Designing a nanobody against a DUF1344 domain

The surface of this DUF1344 domain-containing protein from Phyllobacteriaceae poses a familiar chemical problem. Its sequence interleaves small hydrophobic residues with lysines, acids and hydroxyl groups, so a binder must cover nonpolar surface without stripping water from polar groups that it cannot pair.

Target sequence: MKKTLATAAALLALVGSAYAATVAGKIEAIDPATKSITLDDGKIYQLPPEASLTHLKVGAKVNVTVDDKTGTVTSIAKGS

Starting nanobody (VHH): QVQLVQSGGGLVQAGGSLRLSCAASVRITSLNAVGWYRQAPGKQRELVADIFGDGDTDYADSGKGRFTISRDNAKNTVYLQMNRLKPEDTAVYYCHAAFPNVYAPDAWGQGTQVTVSS

Here is the predicted structure of the unmutated complex.
């Protein structure tokens, strides 16, 4: 059964901080059609169109780095 | 530049075994995934097996139960043990690595031929 999450993402900019460098979480959903992942914080993280999703799994613990200017993911590191 | 140096492969009879090796020029535990793809004549390149930085593994159905991916972190080397080989396993096998940086292009080895005769 296909699990698809079609939720519009709202990105909040943090002023005066390098805070958007890394977000830790567990992957709750992966949407190949939109090139996005949902973490257990309930937020949807947009990946660039050139990113590969084939190495990501629901339930994996990851550290996701987000570009403060664009709000898109620049790095996903697996493991804990 | 990350380099992937492949070894192993060759000609083997059906039912036989081969072990493929792939040595990386960087620490494999810092990569998102290292693994193996294959491409048979007239077919698209397909995943065979991956091992991730955390040690988790993923196998394509075609080799599940017959193929085992493993790694030696001290040697920065990933191995694919292929048992009970069938003629349909004949292909060029490519080592592949993916990086945490989503803008870094994937790395590929040059490929090695595996030929399984009946």
């Amino acid at each position: 059964m296909k699990k698809t999450l079609a939720t519009a993402a709202a990105l909040l900019a943090l002023v005066g901080s390098a805070y958007a460098a890394t977000v830790a979480g567990k992957i709750e959903a992966i949407d190949p059609a939109t090139k996005s992942i949902t973490l257990d914080d309930g937020k949807i993280y947009q990946l660039p169109p050139e990113a590969s999703l084939t190495h990501l799994k629901v339930g994996a613990k990851v550290n996701v780095t987000v570009d403060d200017k664009t709000g898109t993911v620049t790095s996903i590191a697996k493991g804990s | 530049q990350v380099q992937l140096v492949q070894s192993g492969g060759g000609l083997v009879q059906a039912g036989g075994s081969l072990r493929l090796s792939c040595a990386a020029s960087v620490r494999i535990t810092s990569l998102n995934a290292v693994g193996w793809y294959r491409q048979a004549p007239g077919k698209q390149r397909e995943l065979v097996a991956d091992i991730f930085g955390d040690g988790d593994t993923d196998y394509a159905d075609s080799g599940k139960g017959r193929f085992t991916i493993s790694r030696d972190n001290a040697k920065n080397t990933v191995y694919l043990q292929m048992n009970r080989l069938k003629p349909e396993d004949t292909a060029v096998y490519y080592c592949h690595a993916a990086f945490p940086n989503v803008y870094a292009p994937d790395a590929w080895g040059q490929g090695t031929q595996v030929t399984v005769s009946s």

All structures and outcomes here come from computer prediction, with the effect of each change inferred from the modelled interface and never measured. Residues are numbered sequentially along each chain, without an antibody numbering scheme. Each variant is made from, and compared with, the best design so far, called the reference. The first reference is the starting nanobody, which the model cannot place on the target with confidence.

1. Phe52Tyr and Asp54Glu, both in the binder's CDR2, have an essentially neutral predicted effect. One adds a hydroxyl to a ring and the other lengthens an acid. Neither conservative change settles the binder into a reliable position, and the reference stays.

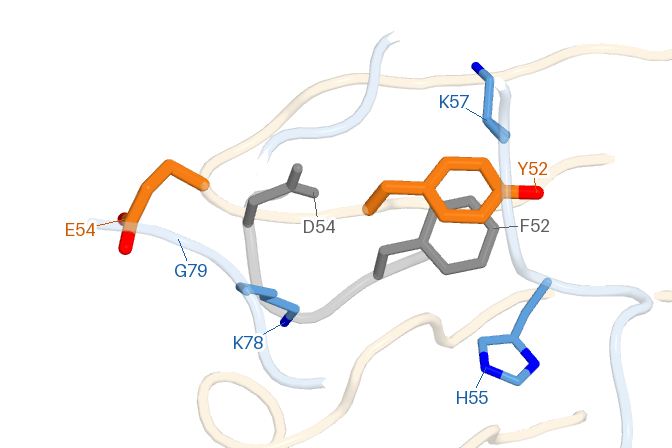
Phe52Tyr and Asp54Glu with target His55, Lys57, Lys78 and Gly79; in the close-ups, old side chains are gray, new ones orange and target residues blue. Dashes in these pictures mark polar contacts in a single prediction; the discussion ignores those that don't recur across predictions.

2. For Asn101Ile with Tyr103Gln in CDR3, the predicted effect is negative. An amide becomes a branched hydrocarbon, while an aromatic ring becomes a flexible amide. Placement remains uncertain, so no contacts explain the decline, and both mutations are dropped.

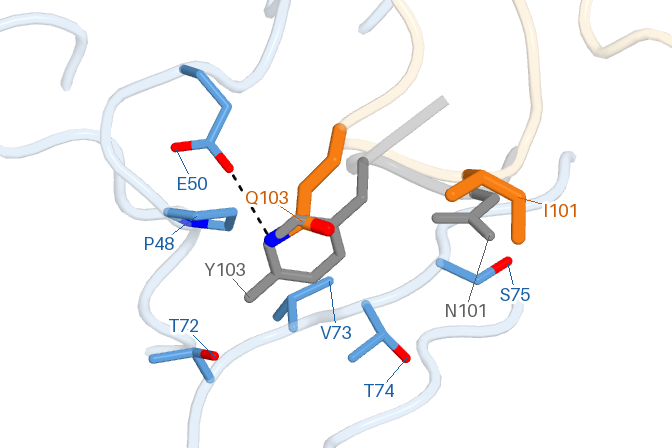
Asn101Ile and Tyr103Gln with target Pro48, Glu50 and Thr72 to Ser75.

3. Pro100Gly and Tyr103Asn in CDR3 also give a negative predicted effect. Replacing proline with glycine generally frees a backbone and makes any one conformation costlier to hold. That may matter here, but with two mutations and no dependable complex it is only a guess.

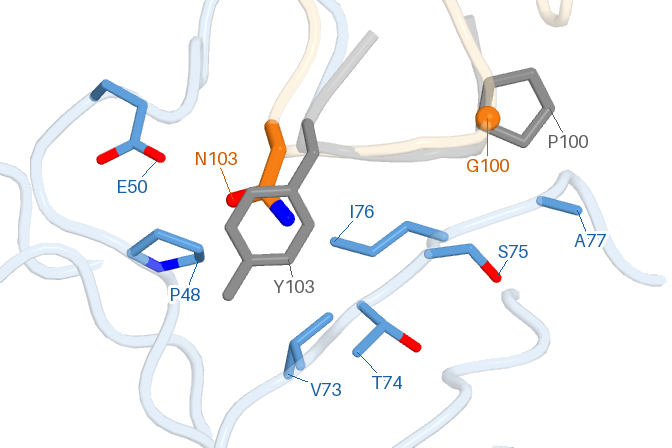
Pro100Gly and Tyr103Asn with target Pro48, Glu50 and Val73 to Ala77.

4. Pairing Asn32Thr in CDR1 with Tyr103Leu in CDR3 makes little predicted difference. Position 32 stays small and polar, and position 103 turns aliphatic. The binder still finds no definite seat, and neither mutation is kept.

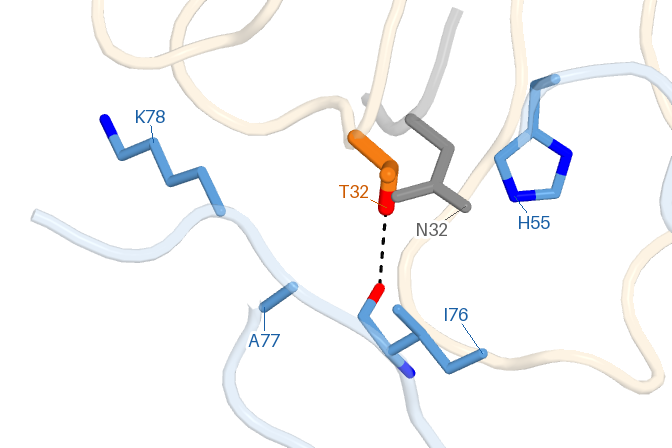
Asn32Thr with target His55, Ile76, Ala77 and Lys78.

5. Phe52Ser in CDR2 and Pro100Leu in CDR3 are about neutral in their predicted effect, and the reference stands. Losing a ring and a proline is chemically substantial, but a tie between two poorly placed designs says little about whether those residues could be useful.

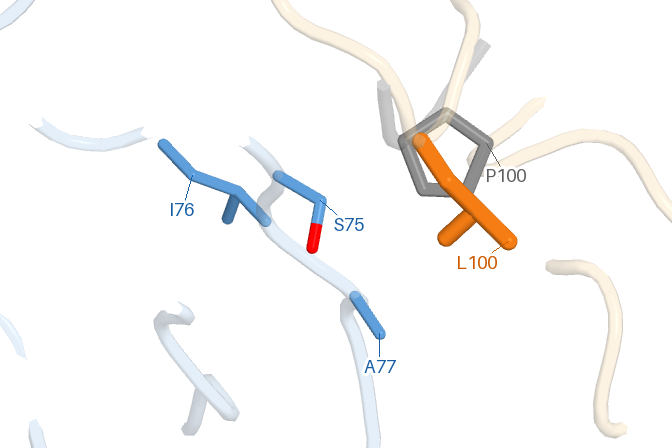
Pro100Leu with target Ser75, Ile76 and Ala77.

6. With Asp54Pro in CDR2 and Val102Asp in CDR3, the predicted effect is negative. The pair stiffens one loop and removes its acid at position 54, while charging a hydrophobic position in the other. The docking is too uncertain to show which change matters.

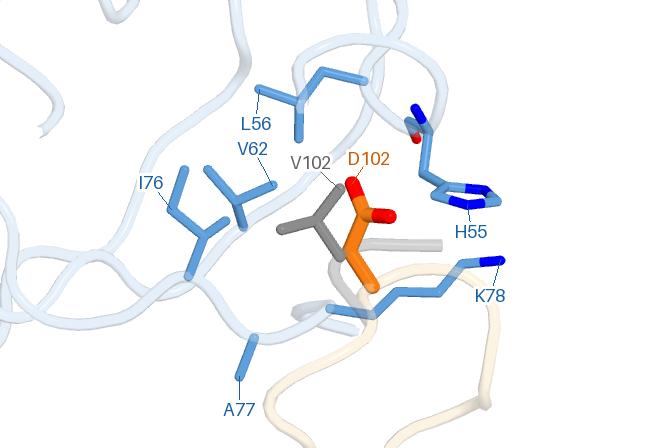
Val102Asp with target His55, Leu56, Val62 and Ile76 to Lys78, the old binder laid onto the new pose.

7. Asp50Phe in CDR2 combined with Val102Lys in CDR3 has a negative predicted effect, again without a trustworthy complex. Charges of both signs at position 102 have now accompanied a decline. This hints that the position prefers a nonpolar residue, although each variant carries a second mutation.

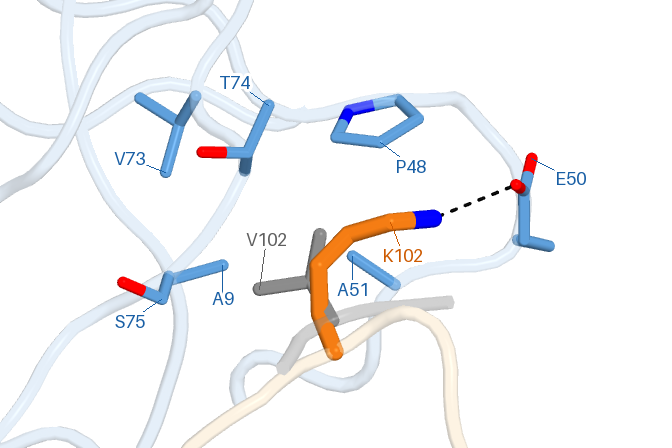
Val102Lys with target Ala9, Pro48, Glu50, Ala51 and Val73 to Ser75.

8. His96Ser and Tyr103Ser, both in CDR3, have a positive predicted effect. The binder now takes a defined position, in which Ser96 hydrogen-bonds to target His55, and Ser103 rests against target Glu50 and hydrogen-bonds to it. Small hydroxyl side chains plausibly reach these polar partners with less crowding than rings would cause. The credit cannot be divided, and both serines enter the new reference.

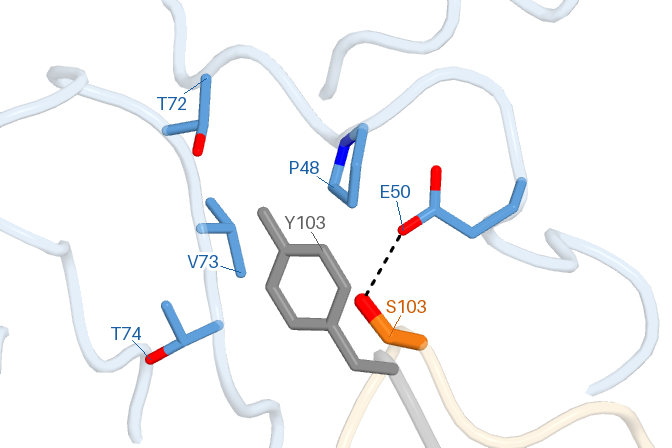
Tyr103Ser with target Pro48, Glu50 and Thr72 to Thr74.

9. For Thr29Ser and Asn32Tyr in CDR1, the predicted effect is large and positive. Position 29 has no consistent target contact before or after. Asn32 made a hydrogen bond to the backbone of target Lys78, whereas Tyr32 lies against target His55, Leu56, Val62, Ile76, Ala77 and Lys78. Covering this largely hydrophobic patch with a broad ring is the likeliest source of the gain, though the tyrosine is not tested alone. Elsewhere, binder Phe52 gains contact with target Lys57, and binder Asp54 with Lys78. CDR3 gives up the Pro100 backbone bond to target Ser75, the Val102 contact with Ala51 and the Asp106 bond to Thr54. Both mutations are carried forward as the new reference.

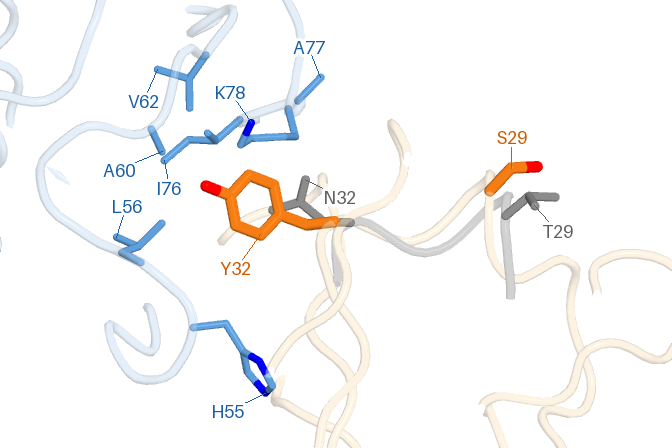
Asn32Tyr and Thr29Ser with target His55, Leu56, Ala60, Val62 and Ile76 to Lys78.

10. Gly35Phe at the end of CDR1 and Asp56Asn in CDR2 produce a negative predicted effect. Phe35 presses against target His55, which glycine only grazed, but neutral Asn56 loses the salt bridge to target Lys78. Binder Tyr32 also slips off Leu56 and Val62, and binder Ala33 off His55. New contacts, from binder Asp50 to target Lys57 and binder Val102 to Ala51, do not compensate. Either the lost charge or displacement by the added ring could be responsible.

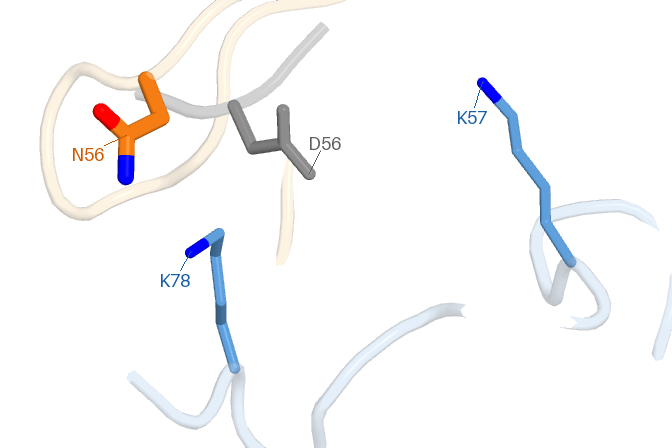
Asp56Asn with target Lys57 and Lys78.

11. The predicted effect of Phe52Gln in CDR2 with Asn101Leu in CDR3 is strongly negative. Phe52 lay against both target Lys57 and Lys78, while Gln52 touches and hydrogen-bonds to Lys78 alone. Position 101 only brushes target Thr74 and Ser75 either way. Binder Asp50 trades its bond to His55 for a salt bridge with Lys57, and binder Ala33 leaves His55 too. Lysines have long hydrocarbon stems, which a ring probably covers better than an amide does.

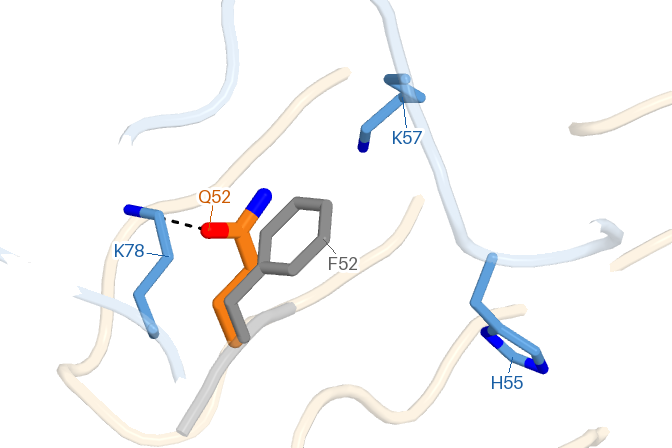
Phe52Gln with target His55, Lys57 and Lys78.

12. Phe52Leu in CDR2 and Ser103Ala in CDR3 come out negative in their predicted effect. Leu52 loses target Lys78 and only skims Lys57 and Ala60, suggesting that hydrophobicity alone does not replace the ring. Ala103 has no hydroxyl to bond with target Glu50 and hardly reaches it. The Pro100 backbone bond to target Ser75 returns, but the reference stays.

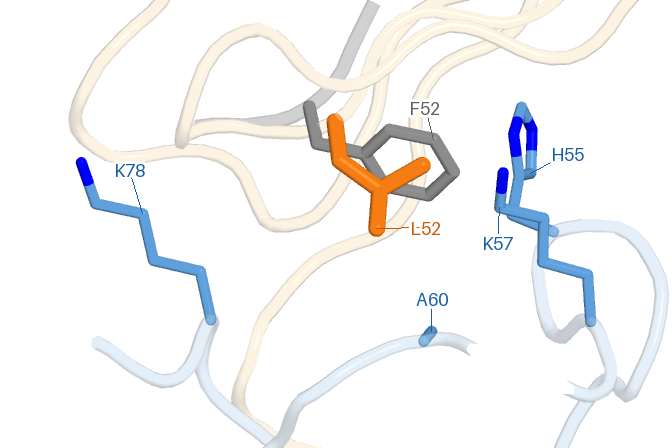
Phe52Leu with target His55, Lys57, Ala60 and Lys78.

13. Tyr32Phe in CDR1 together with Ala98Asp in CDR3 has a large negative predicted effect. Phe32 meets the same target residues as tyrosine, and Asp98 touches target His55 as alanine did, so the contacts do not explain the fall. Burying a carboxylate in a tight space may be costly, but a role for the tyrosine hydroxyl cannot be excluded.

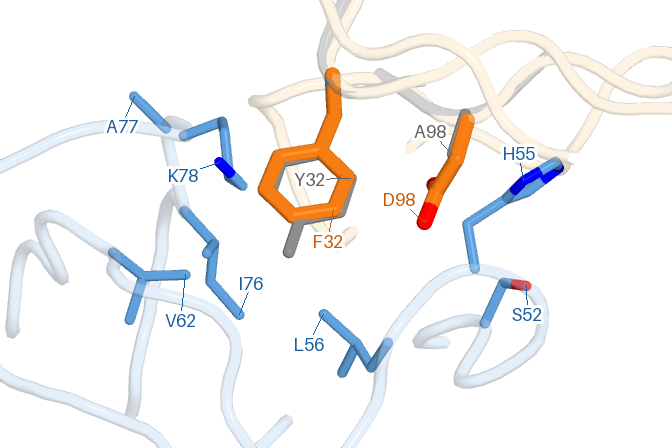
Tyr32Phe and Ala98Asp with target Ser52, His55, Leu56, Val62 and Ile76 to Lys78.

14. With Tyr32Asn in CDR1 and Ala98Glu in CDR3, the predicted effect is sharply negative, and the binder loses its defined position. The ring over the hydrophobic patch is gone, and a longer acid replaces the methyl beside target His55. Asn32 was compatible with a defined complex in variant 8, which casts suspicion on the acid as well.

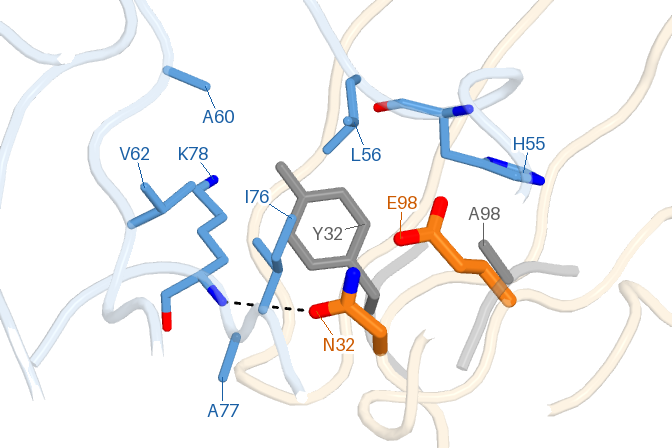
Tyr32Asn and Ala98Glu with target His55, Leu56, Ala60, Val62 and Ile76 to Lys78.

15. Ala33Phe in CDR1 and Ser103Tyr in CDR3 yield a negative predicted effect. Tyr103 spreads across target Pro48, Glu50 and Thr74 but lacks serine's hydrogen bond to Glu50. Phe33 keeps the contact with target His55, while its neighbors rearrange. Binder Tyr32 leaves His55, framework Tyr37 moves its hydrogen bond from the target Thr54 backbone to His55, Asp106 reaches His55, and Asp50 pairs with target Lys57. The added bulk seems to disturb an existing fit.

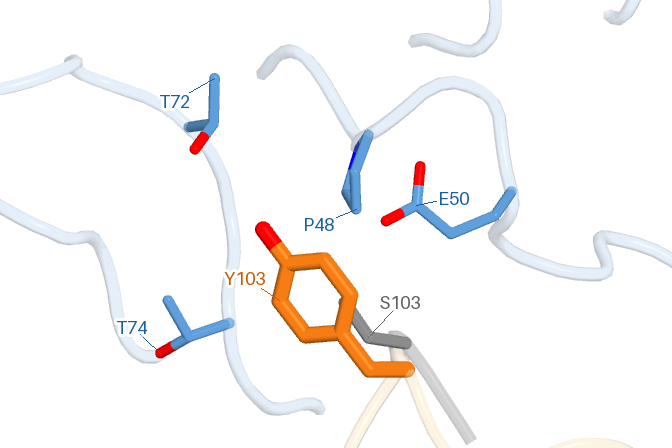
Ser103Tyr with target Pro48, Glu50, Thr72 and Thr74.

16. For Asp56Trp in CDR2 with Asp106Thr in CDR3, the predicted effect is heavily negative, and the complex can no longer be modelled reliably. Asp56 formed a salt bridge with target Lys78, and Asp106 a hydrogen bond with target Ser52. Removing both carboxylates plausibly releases two separate anchors, though the bulk of tryptophan may contribute.

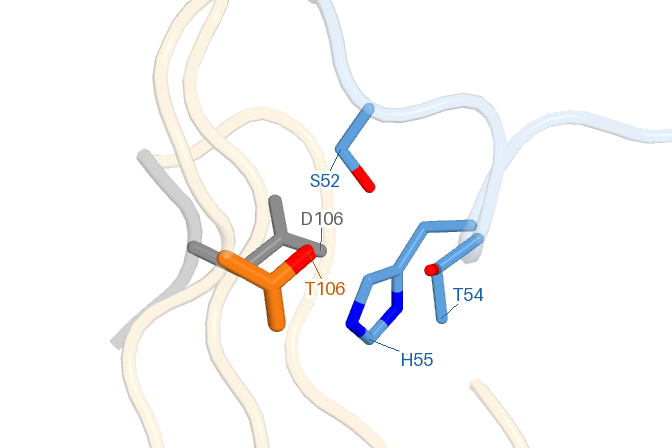
Asp106Thr with target Ser52, Thr54 and His55, the variant laid onto the earlier design's pose.

The best design overall is variant 9, carrying Thr29Ser, Asn32Tyr, His96Ser and Tyr103Ser. It is predicted to be far better than the start, with a confidently modelled interface.

Final sequence: QVQLVQSGGGLVQAGGSLRLSCAASVRISSLYAVGWYRQAPGKQRELVADIFGDGDTDYADSGKGRFTISRDNAKNTVYLQMNRLKPEDTAVYYCSAAFPNVSAPDAWGQGTQVTVSS

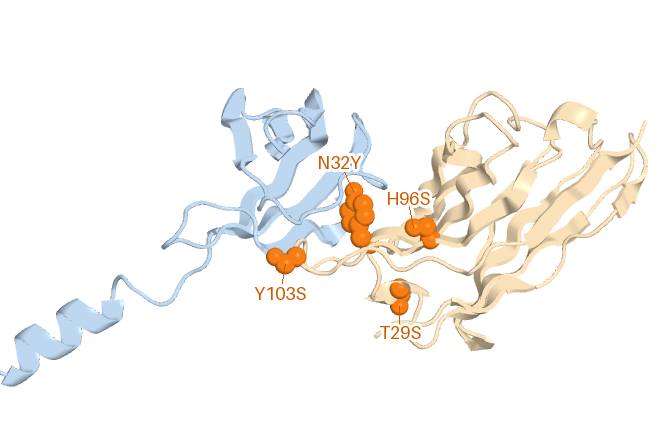
The whole final complex, with the target pale blue, the binder pale orange and the side chains that differ from the start as orange spheres.

Every variant pairs two mutations, so preferences at single positions remain inferences. The predictions favor a tyrosine at binder position 32, covering the patch formed by target Leu56, Val62, Ile76 and Ala77. Around target His55 they favor small residues (Ala33, Gly35, Ser96 and Ala98), with hydrogen bonds from Ser96 and Asp50. Target Lys57 and Lys78 appear to want a ring at binder position 52, with acids at 54 and 56 to pair with Lys78.

Along CDR3, the favored design bonds the backbones of Pro100 and Val102 to target Ile76 and Thr74, and sets the nonpolar valine against Pro48 and Val73 to Ile76. Binder Ser103 offers a small hydroxyl to target Glu50, and Asp106 bonds to target Ser52, while framework Tyr37 and Trp108 hold target Thr54. The predictions argue against added bulk at 33 or 35, an acid at 98, a charge at 102, and losing the rings at 32 and 52, the hydroxyl at 103 or the acids at 56 and 106.